User: What is the target? Its sequence is: MTSDEYWQKFLKETGKDPGLKYHGEFQFGLGEEHDKSLSSLVLSGAKTAVTSSLYAFQIDMESVPKKGNYYILTDDKDSPLCVIHEINVTIMAFKDVTWEYARKEGEDQNIEQWRENHIEFFKDEAELMGYDFSEDMPVVFEEFEVVYK
The starting design, a 94-residue minibinder, is: KYFAPLRFFRDLSPKEKQIRKELKKLLKEKGYLSRRSGGGSLYSREEVKEIAEELYKELRKDFPDLFSSDSGSRERNKRLVFRLVFYALFYPPR

Co-folded model of the target and the binder:
């Protein structure tokens, strides 16, 4: 089933406006064990947030997601898994991400672990993409919910 | 363990989706997706960079129609390959 077909099924089954559009797809990695774990966290509702570098959006010339946007989570074969709905999008400095935000990502046990993991990742991404990581770096914090499986 | 999933792989074009598919095949064919008991990454950061560069060159050679000729899109495709390889080989689950 394609994402467009899945979207139409979602609209029909939930009584949404037939003219409503989804804003894109997303998927984790290459479908390895870790990627399936992340998809499972989203599908179960344990993961309801993600933090991304604003600089990465700018370098790839991609639009930052907006509150109210819909996305389709797909697997590594582009098969739809669920519809997510963006509840809120906050741009803040990396250093300002508290545990109240970070715990919603469902992947870490405390703010120290969250920070250590994200600093490691953002430093690698910065080198790859040609931006500079700092504690003042703007991040995009997205909150979302699964609205259809 | 960490992740920034929505940033990495949002809104892939049909060509980018095919790049992902061919990259996964190539990683598997070369034995890079093999597991060892004990878990953890089998590759250093520098080894992953070298693997990513080699696989990018091979994909571009074998599937030239999947890669854009303009410099901006070519850099985006290279970044996609590198992220996918890093994600697969350097940041596996524990």
């Amino acid at each position: 089933m394609t994402s467009d077909e899945y979207w139409q099924k979602f609209l029909k089954e939930t009584g949404k406006d037939p003219g409503l559009k989804y804003h894109g797809e997303f998927q984790f990695g290459l479908g390895e064990e870790h990627d399936k774990s992340l998809s499972s966290l989203v599908l179960s509702g344990a993961k309801t947030a993600v933090t991304s570098s604003l600089y990465a959006f700018q370098i790839d010339m991609e639009s930052v997601p907006k509150k109210g946007n819909y996305y389709i989570l797909t697997d590594d074969k582009d098969s739809p898994l669920c519809v997510i709905h963006e509840i809120n999008v906050t741009i803040m400095a990396f250093k300002d991400v508290t545990w109240e935000y970070a715990r919603k990502e469902g992947e870490d046990q405390n703010i120290e672990q969250w920070r250590e993991n994200h600093i490691e990742f953002f430093k690698d991404e910065a080198e790859l993409m040609g931006y500079d990581f700092s504690e003042d770096m703007p991040v995009v914090f997205e909150e979302f919910e699964v609205v259809y499986k | 363990k960490y992740f920034a999933p929505l940033r990495f792989f949002r809104d892939l074009s049909p060509k980018e989706k095919q790049i992902r598919k061919e990259l996964k095949k190539l990683l598997k064919e070369k034995g890079y997706l093999s597991r060892r008991s004990g878990g953890g990454s089998l590759y250093s950061r520098e080894e992953v960079k070298e693997i990513a560069e080699e696989l990018y060159k091979e994909l571009r050679k074998d599937f030239p129609d999947l890669f854009s000729s303009d410099s901006g899109s070519r850099e985006r495709n290279k970044r996609l390959v590198f992220r996918l390889v890093f994600y697969a080989l350097f940041y596996p689950p524990r």

Expert: It is an ASCH domain-containing protein from Treponema sp., possibly just one domain of it. The site includes a strand around Glu25 and Phe26, the following loop through Leu30, acidic residues such as Asp60 and Asp78, and a helix bearing Phe121, Asp124 and Leu128. Nothing here comes from an assay: structures and binding effects are all model predictions.

User: What does Phe8Trp/Tyr87Phe do, in the binder's N-terminal loop and third helix?

Expert: It is predicted to be neutral. Phe8 has no steady partner, whereas Trp8 meets the target's Phe121 and hydrogen-bonds to Glu125. Phe87 settles against target Gly29 and His34. The binder's Arg20 loses its hydrogen bond to Gln27, possibly offsetting these gains.

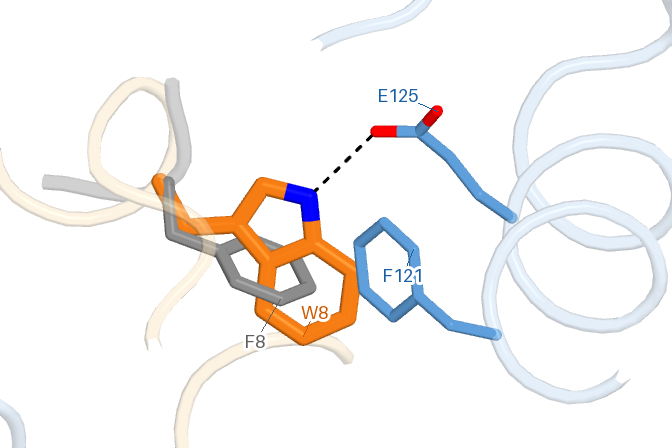
Phe8Trp by Phe121 and Glu125, with the old side chain gray, the new one orange and target residues blue. Here and below, any dashes link polar atoms that lie close in one sampled model; the discussion ignores those that don't recur across predictions.

User: And Leu6His/Lys24Leu, in that loop and the first helix?

Expert: Predicted binding is essentially unchanged. His6 reaches the target's Ser52. Leu24 keeps lysine's contact with target Leu30 but cannot hydrogen-bond to its backbone or pair with Asp76, suggesting those polar links are dispensable here.

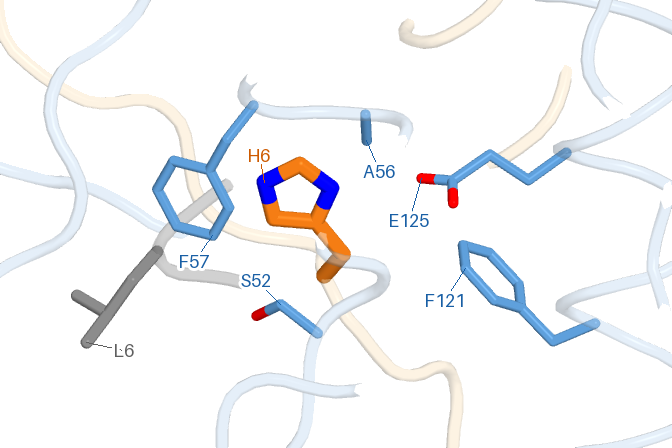
Leu6His near target Ser52 and Phe57, with the old binder overlaid on the new pose.

User: What about Lys17Arg/Tyr91Phe, in the first helix and C-terminal loop?

Expert: This variant is predicted to bind more weakly. Arg17 keeps the salt bridge to target Glu25 and adds one to Asp78, while Phe91 lacks the hydroxyl that bonded to Asp124. That loss may matter, but neither mutation is isolated.

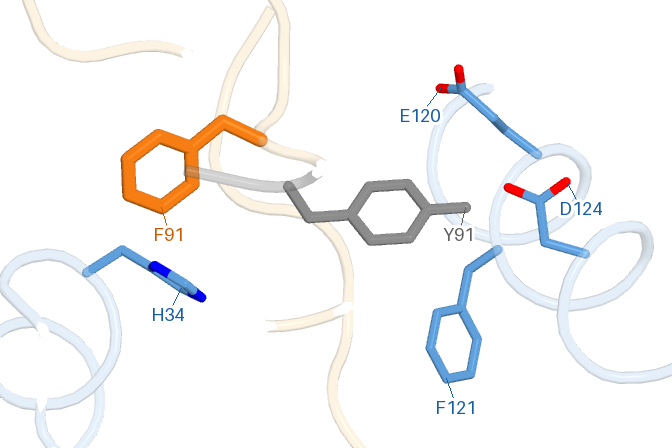
Tyr91Phe near target His34 and Asp124.

User: How does Ala4Tyr/Lys24Asn/Arg79Tyr fare?

Expert: It is predicted to be strongly deleterious. Tyr4, in the loop, only grazes the target, and Asn24 drops lysine's polar links, as leucine did. In the third helix, Tyr79 gives up arginine's salt bridge to target Asp60 and most of its contact with Met129, a plausible cost.

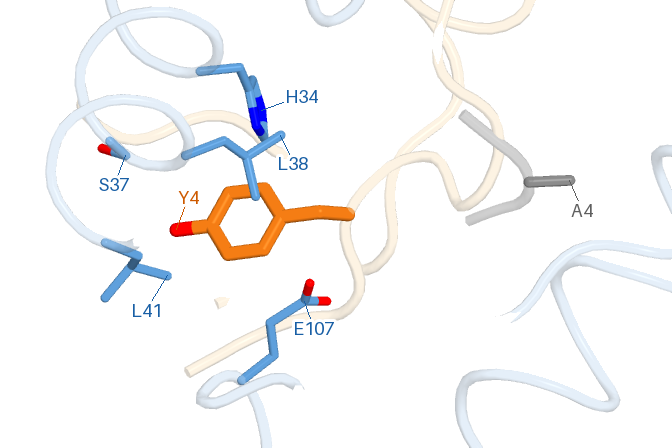
Ala4Tyr near target His34, Leu38 and Glu107, with the old binder overlaid on the new pose.

User: And Arg10Lys/Lys17Arg/Leu27Ile?

Expert: The predicted effect is neutral. Loop residue Lys10 stays against target Phe26, trading Pro65 and the Glu142 salt bridge for Tyr71. In the first helix, Arg17 now has no steady partner and position 27 remains peripheral. The contacts don't explain why the lost salt bridges cost so little.

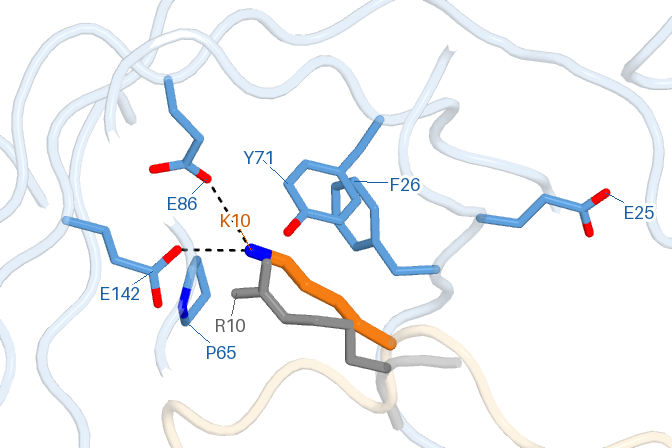
Arg10Lys near target Phe26, Tyr71 and Glu142.

User: What happens with Arg7Ser/Asp11Asn, both in the N-terminal loop?

Expert: Predicted binding is stronger, making this the best design so far. Ser7 abandons arginine's salt bridges to target Asp60 and Glu62. Asn11 keeps the backbone pairing with target Glu25 and adds a hydrogen bond to that residue's backbone. Removing a negative charge beside a glutamate may help, as may a smaller residue at position 7.

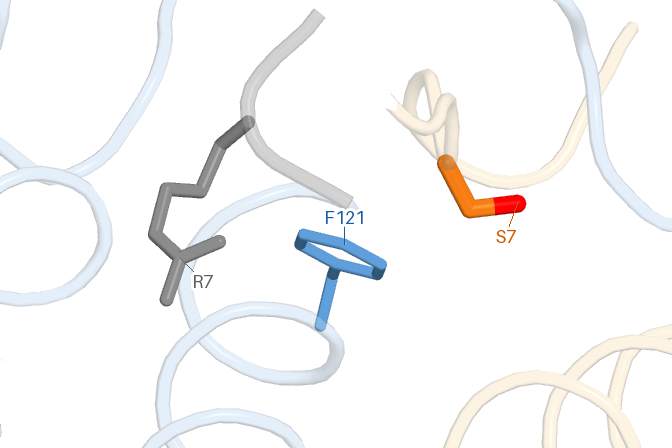
Arg7Ser near target Phe121, with the old binder overlaid on the new pose.

User: On that background, what does Phe9Leu/Arg79Gln/Phe86Tyr do?

Expert: It is predicted to be deleterious. Leu9 retains the loop's backbone pairing with target Gln27 but leaves Gly29. In the third helix, Tyr86 keeps target Leu128 but loses Asp124. Uncharged Gln79 forfeits the Asp60 salt bridge and largely withdraws from Ile59 and Met129, again implicating Arg79.

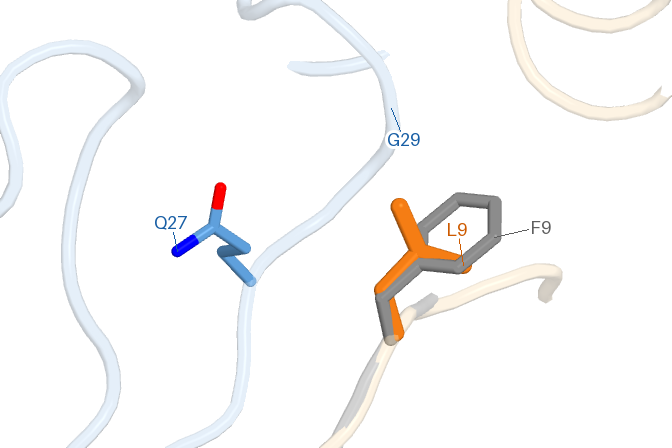
Phe9Leu by target Gln27 and Gly29.

User: And Phe8Val/Arg83Asn?

Expert: Predicted binding is weaker. Phe8 now nestles among target Phe26, Phe28 and Val50, and valine keeps only Phe26. In the third helix, Asn83 loses arginine's salt bridges to target Asp60 and Glu125 and scarcely reaches Leu128. Either loss could be responsible.

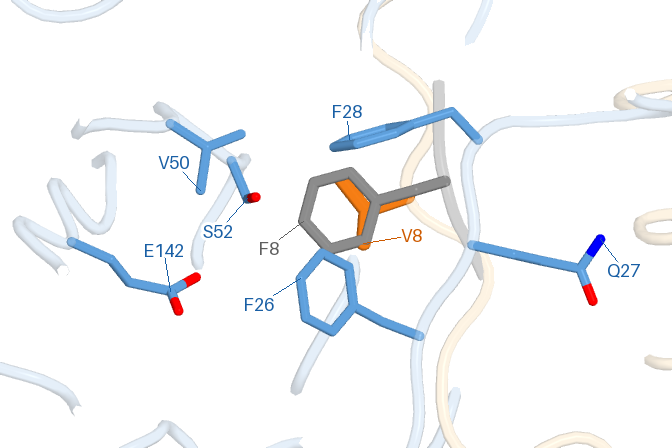
Phe8Val near target Phe26, Phe28 and Val50.

User: What about Asn11Asp/Lys17Gln/Arg83Pro?

Expert: This variant is predicted to bind far more weakly, and its placement is too uncertain to assign new contacts. It restores a negative charge near target Glu25 and removes the positive charges that paired with Glu25, Asp60 and Glu125. Proline may also distort the third helix.

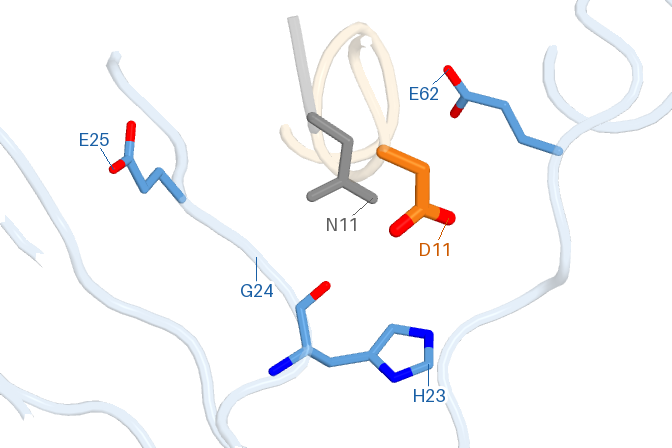
Asn11Asp near target Glu25 and Glu62.

User: How does Leu6Ala/Tyr91Gly compare?

Expert: It is predicted to be neutral. Position 6 shifts from target Val50 to Phe121, while Gly91 loses tyrosine's contacts with Glu120, Phe121 and Asp124. Tyr91 therefore looks dispensable here, which cautions against blaming its hydroxyl for the earlier result.

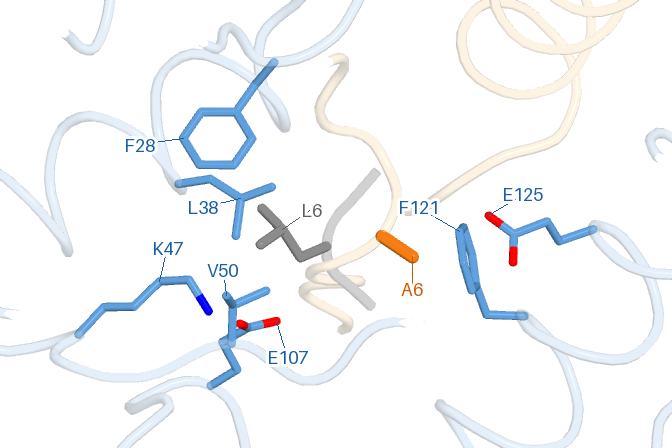
Leu6Ala near target Val50 and Phe121.

User: And Arg20Asn/Arg79Ile, in the first and third helices?

Expert: The pair is predicted to be deleterious. Short, uncharged Asn20 loses the hydrogen bond to target Gln27 and the salt bridge to Asp78. Ile79 keeps target Met129 but loses Ile59 and Asp60. Both changes remove positive charge facing an aspartate, a likely penalty.

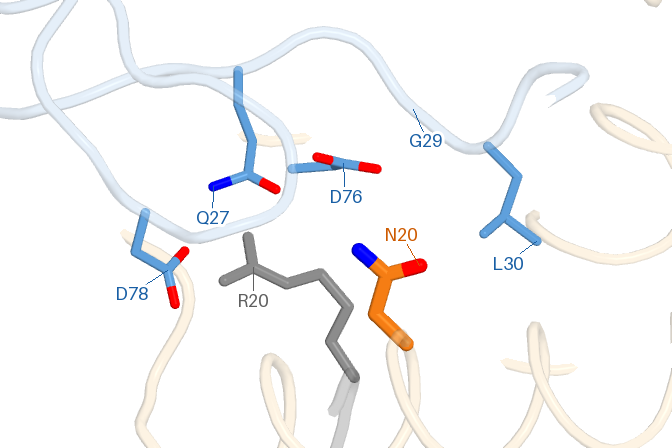
Arg20Asn near target Gln27, Leu30 and Asp78.

User: What does Lys17Arg/Tyr87Arg do?

Expert: Predicted binding stays about level. Arg17 bridges to target Asp78 as well as Glu25, and Arg87 leaves Phe121 for His34 and a salt bridge with Asp35. Neighbouring third-helix residues lose contact with target Ile59, Leu128 and Met129, perhaps cancelling the gain.

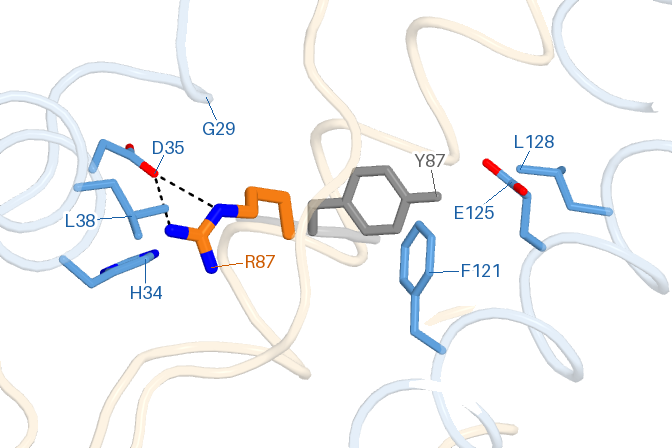
Tyr87Arg near target His34, Asp35 and Phe121.

User: And Leu6His/Phe9Leu?

Expert: These mutations are predicted to be neutral together. His6 keeps target Val50 and adds Phe28 and Leu38. Leu9 preserves the Gln27 backbone pairing and the Gly29 contact. This suggests that Phe9Leu was not the main problem when it accompanied Arg79Gln.

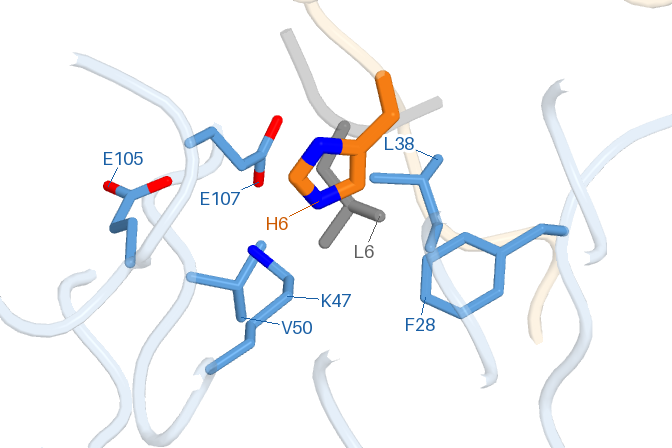
Leu6His near target Phe28, Leu38 and Val50.

User: What about Leu6Val/Phe8Pro/Arg20Lys?

Expert: Predicted binding is much stronger, and this becomes the best design so far. Val6 moves from target Val50 to Phe121. Pro8 keeps Phe26 and Phe28 and may stiffen the loop. Lys20 preserves arginine's links to target Gln27, Leu30 and Asp78, adding a hydrogen bond to Asp76's backbone. The binder's Ala4 and Ser7 also gain hydrogen bonds, to His34 and Glu125 respectively. The loop may be better seated, though no single mutation can be credited.

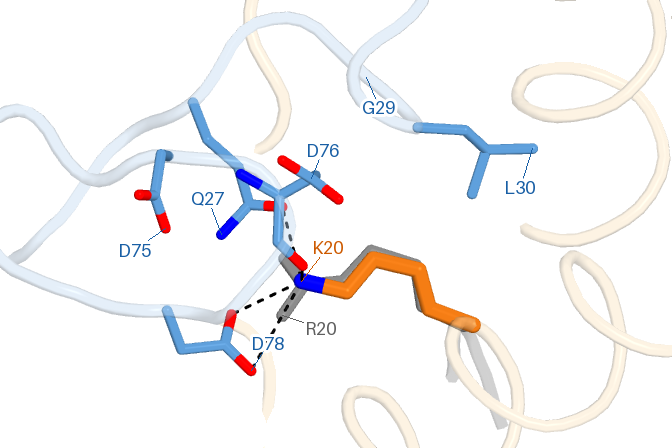
Arg20Lys by target Gln27, Asp76 and Asp78.

User: From there, how does Phe3Tyr/Leu42Gly fare?

Expert: It is predicted to be neutral. Tyr3 lies against target Ser37, Leu41 and Glu107 just as phenylalanine does, so its hydroxyl seems to add little. Position 42, in a binder loop, has no lasting contact either way.

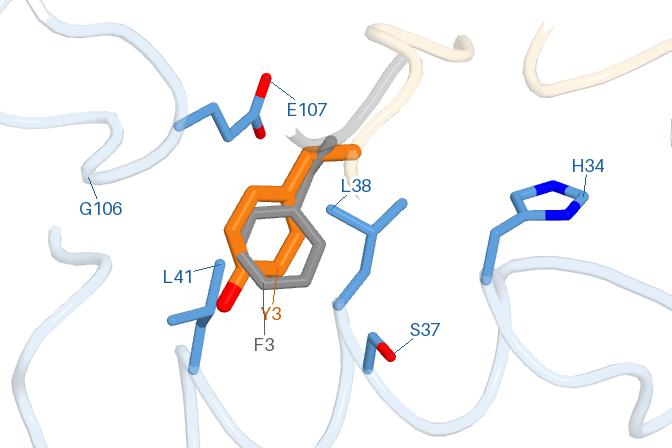
Phe3Tyr by target Ser37, Leu41 and Glu107.

User: And Ala4Pro/Phe9Ile/Lys21Arg?

Expert: There is little change in predicted binding. Pro4, lacking a backbone NH, loses the hydrogen bond to target His34. Ile9 keeps the Gln27 pairing but leaves Phe28 and Gly29. In the first helix, previously unpartnered position 21 gains a salt bridge to target Asp78, which may compensate.

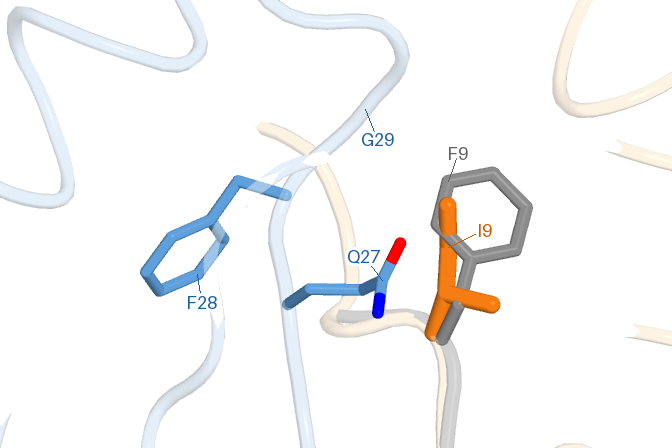
Phe9Ile near target Gln27, Phe28 and Gly29.

User: Which design is best overall?

Expert: The one carrying Leu6Val/Arg7Ser/Phe8Pro/Asp11Asn/Arg20Lys, which has a confidently modelled interface and is predicted to bind far more tightly than the start.
Its sequence is: KYFAPVSPFRNLSPKEKQIKKELKKLLKEKGYLSRRSGGGSLYSREEVKEIAEELYKELRKDFPDLFSSDSGSRERNKRLVFRLVFYALFYPPR

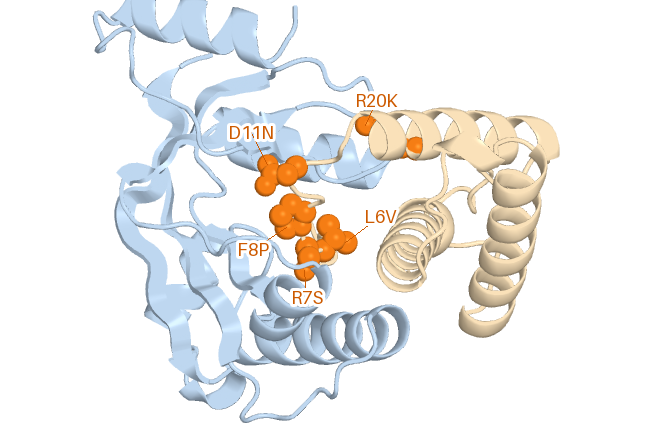
The final complex, with the target pale blue, the binder pale orange and side chains that differ from the start as orange spheres.

User: So what does this target want from a binder?

Expert: The predictions favor a closely fitting N-terminal loop flanked by positive charges, although mutations always came in groups, so individual roles are inferred. In the loop, they favor compact Val6 and Ser7 against target Phe121, Pro8 against Phe26 and Phe28, and backbone pairing from positions 9 and 11 to Gln27 and Glu25. Position 9 accepts several hydrophobic side chains, while uncharged asparagine appears to suit position 11.

On the helices, they favor a long, positive side chain at position 20, facing target Asp78, and arginines at 79 and 83, which pair with Asp60 and lie against Met129. Positions 6, 87 and 91 tolerate some variation, and extra salt bridges alone bring no dependable predicted gain. Avoid proline within the third helix and uncharged replacements at 20, 79 or 83: every variant carrying one is predicted to bind more weakly.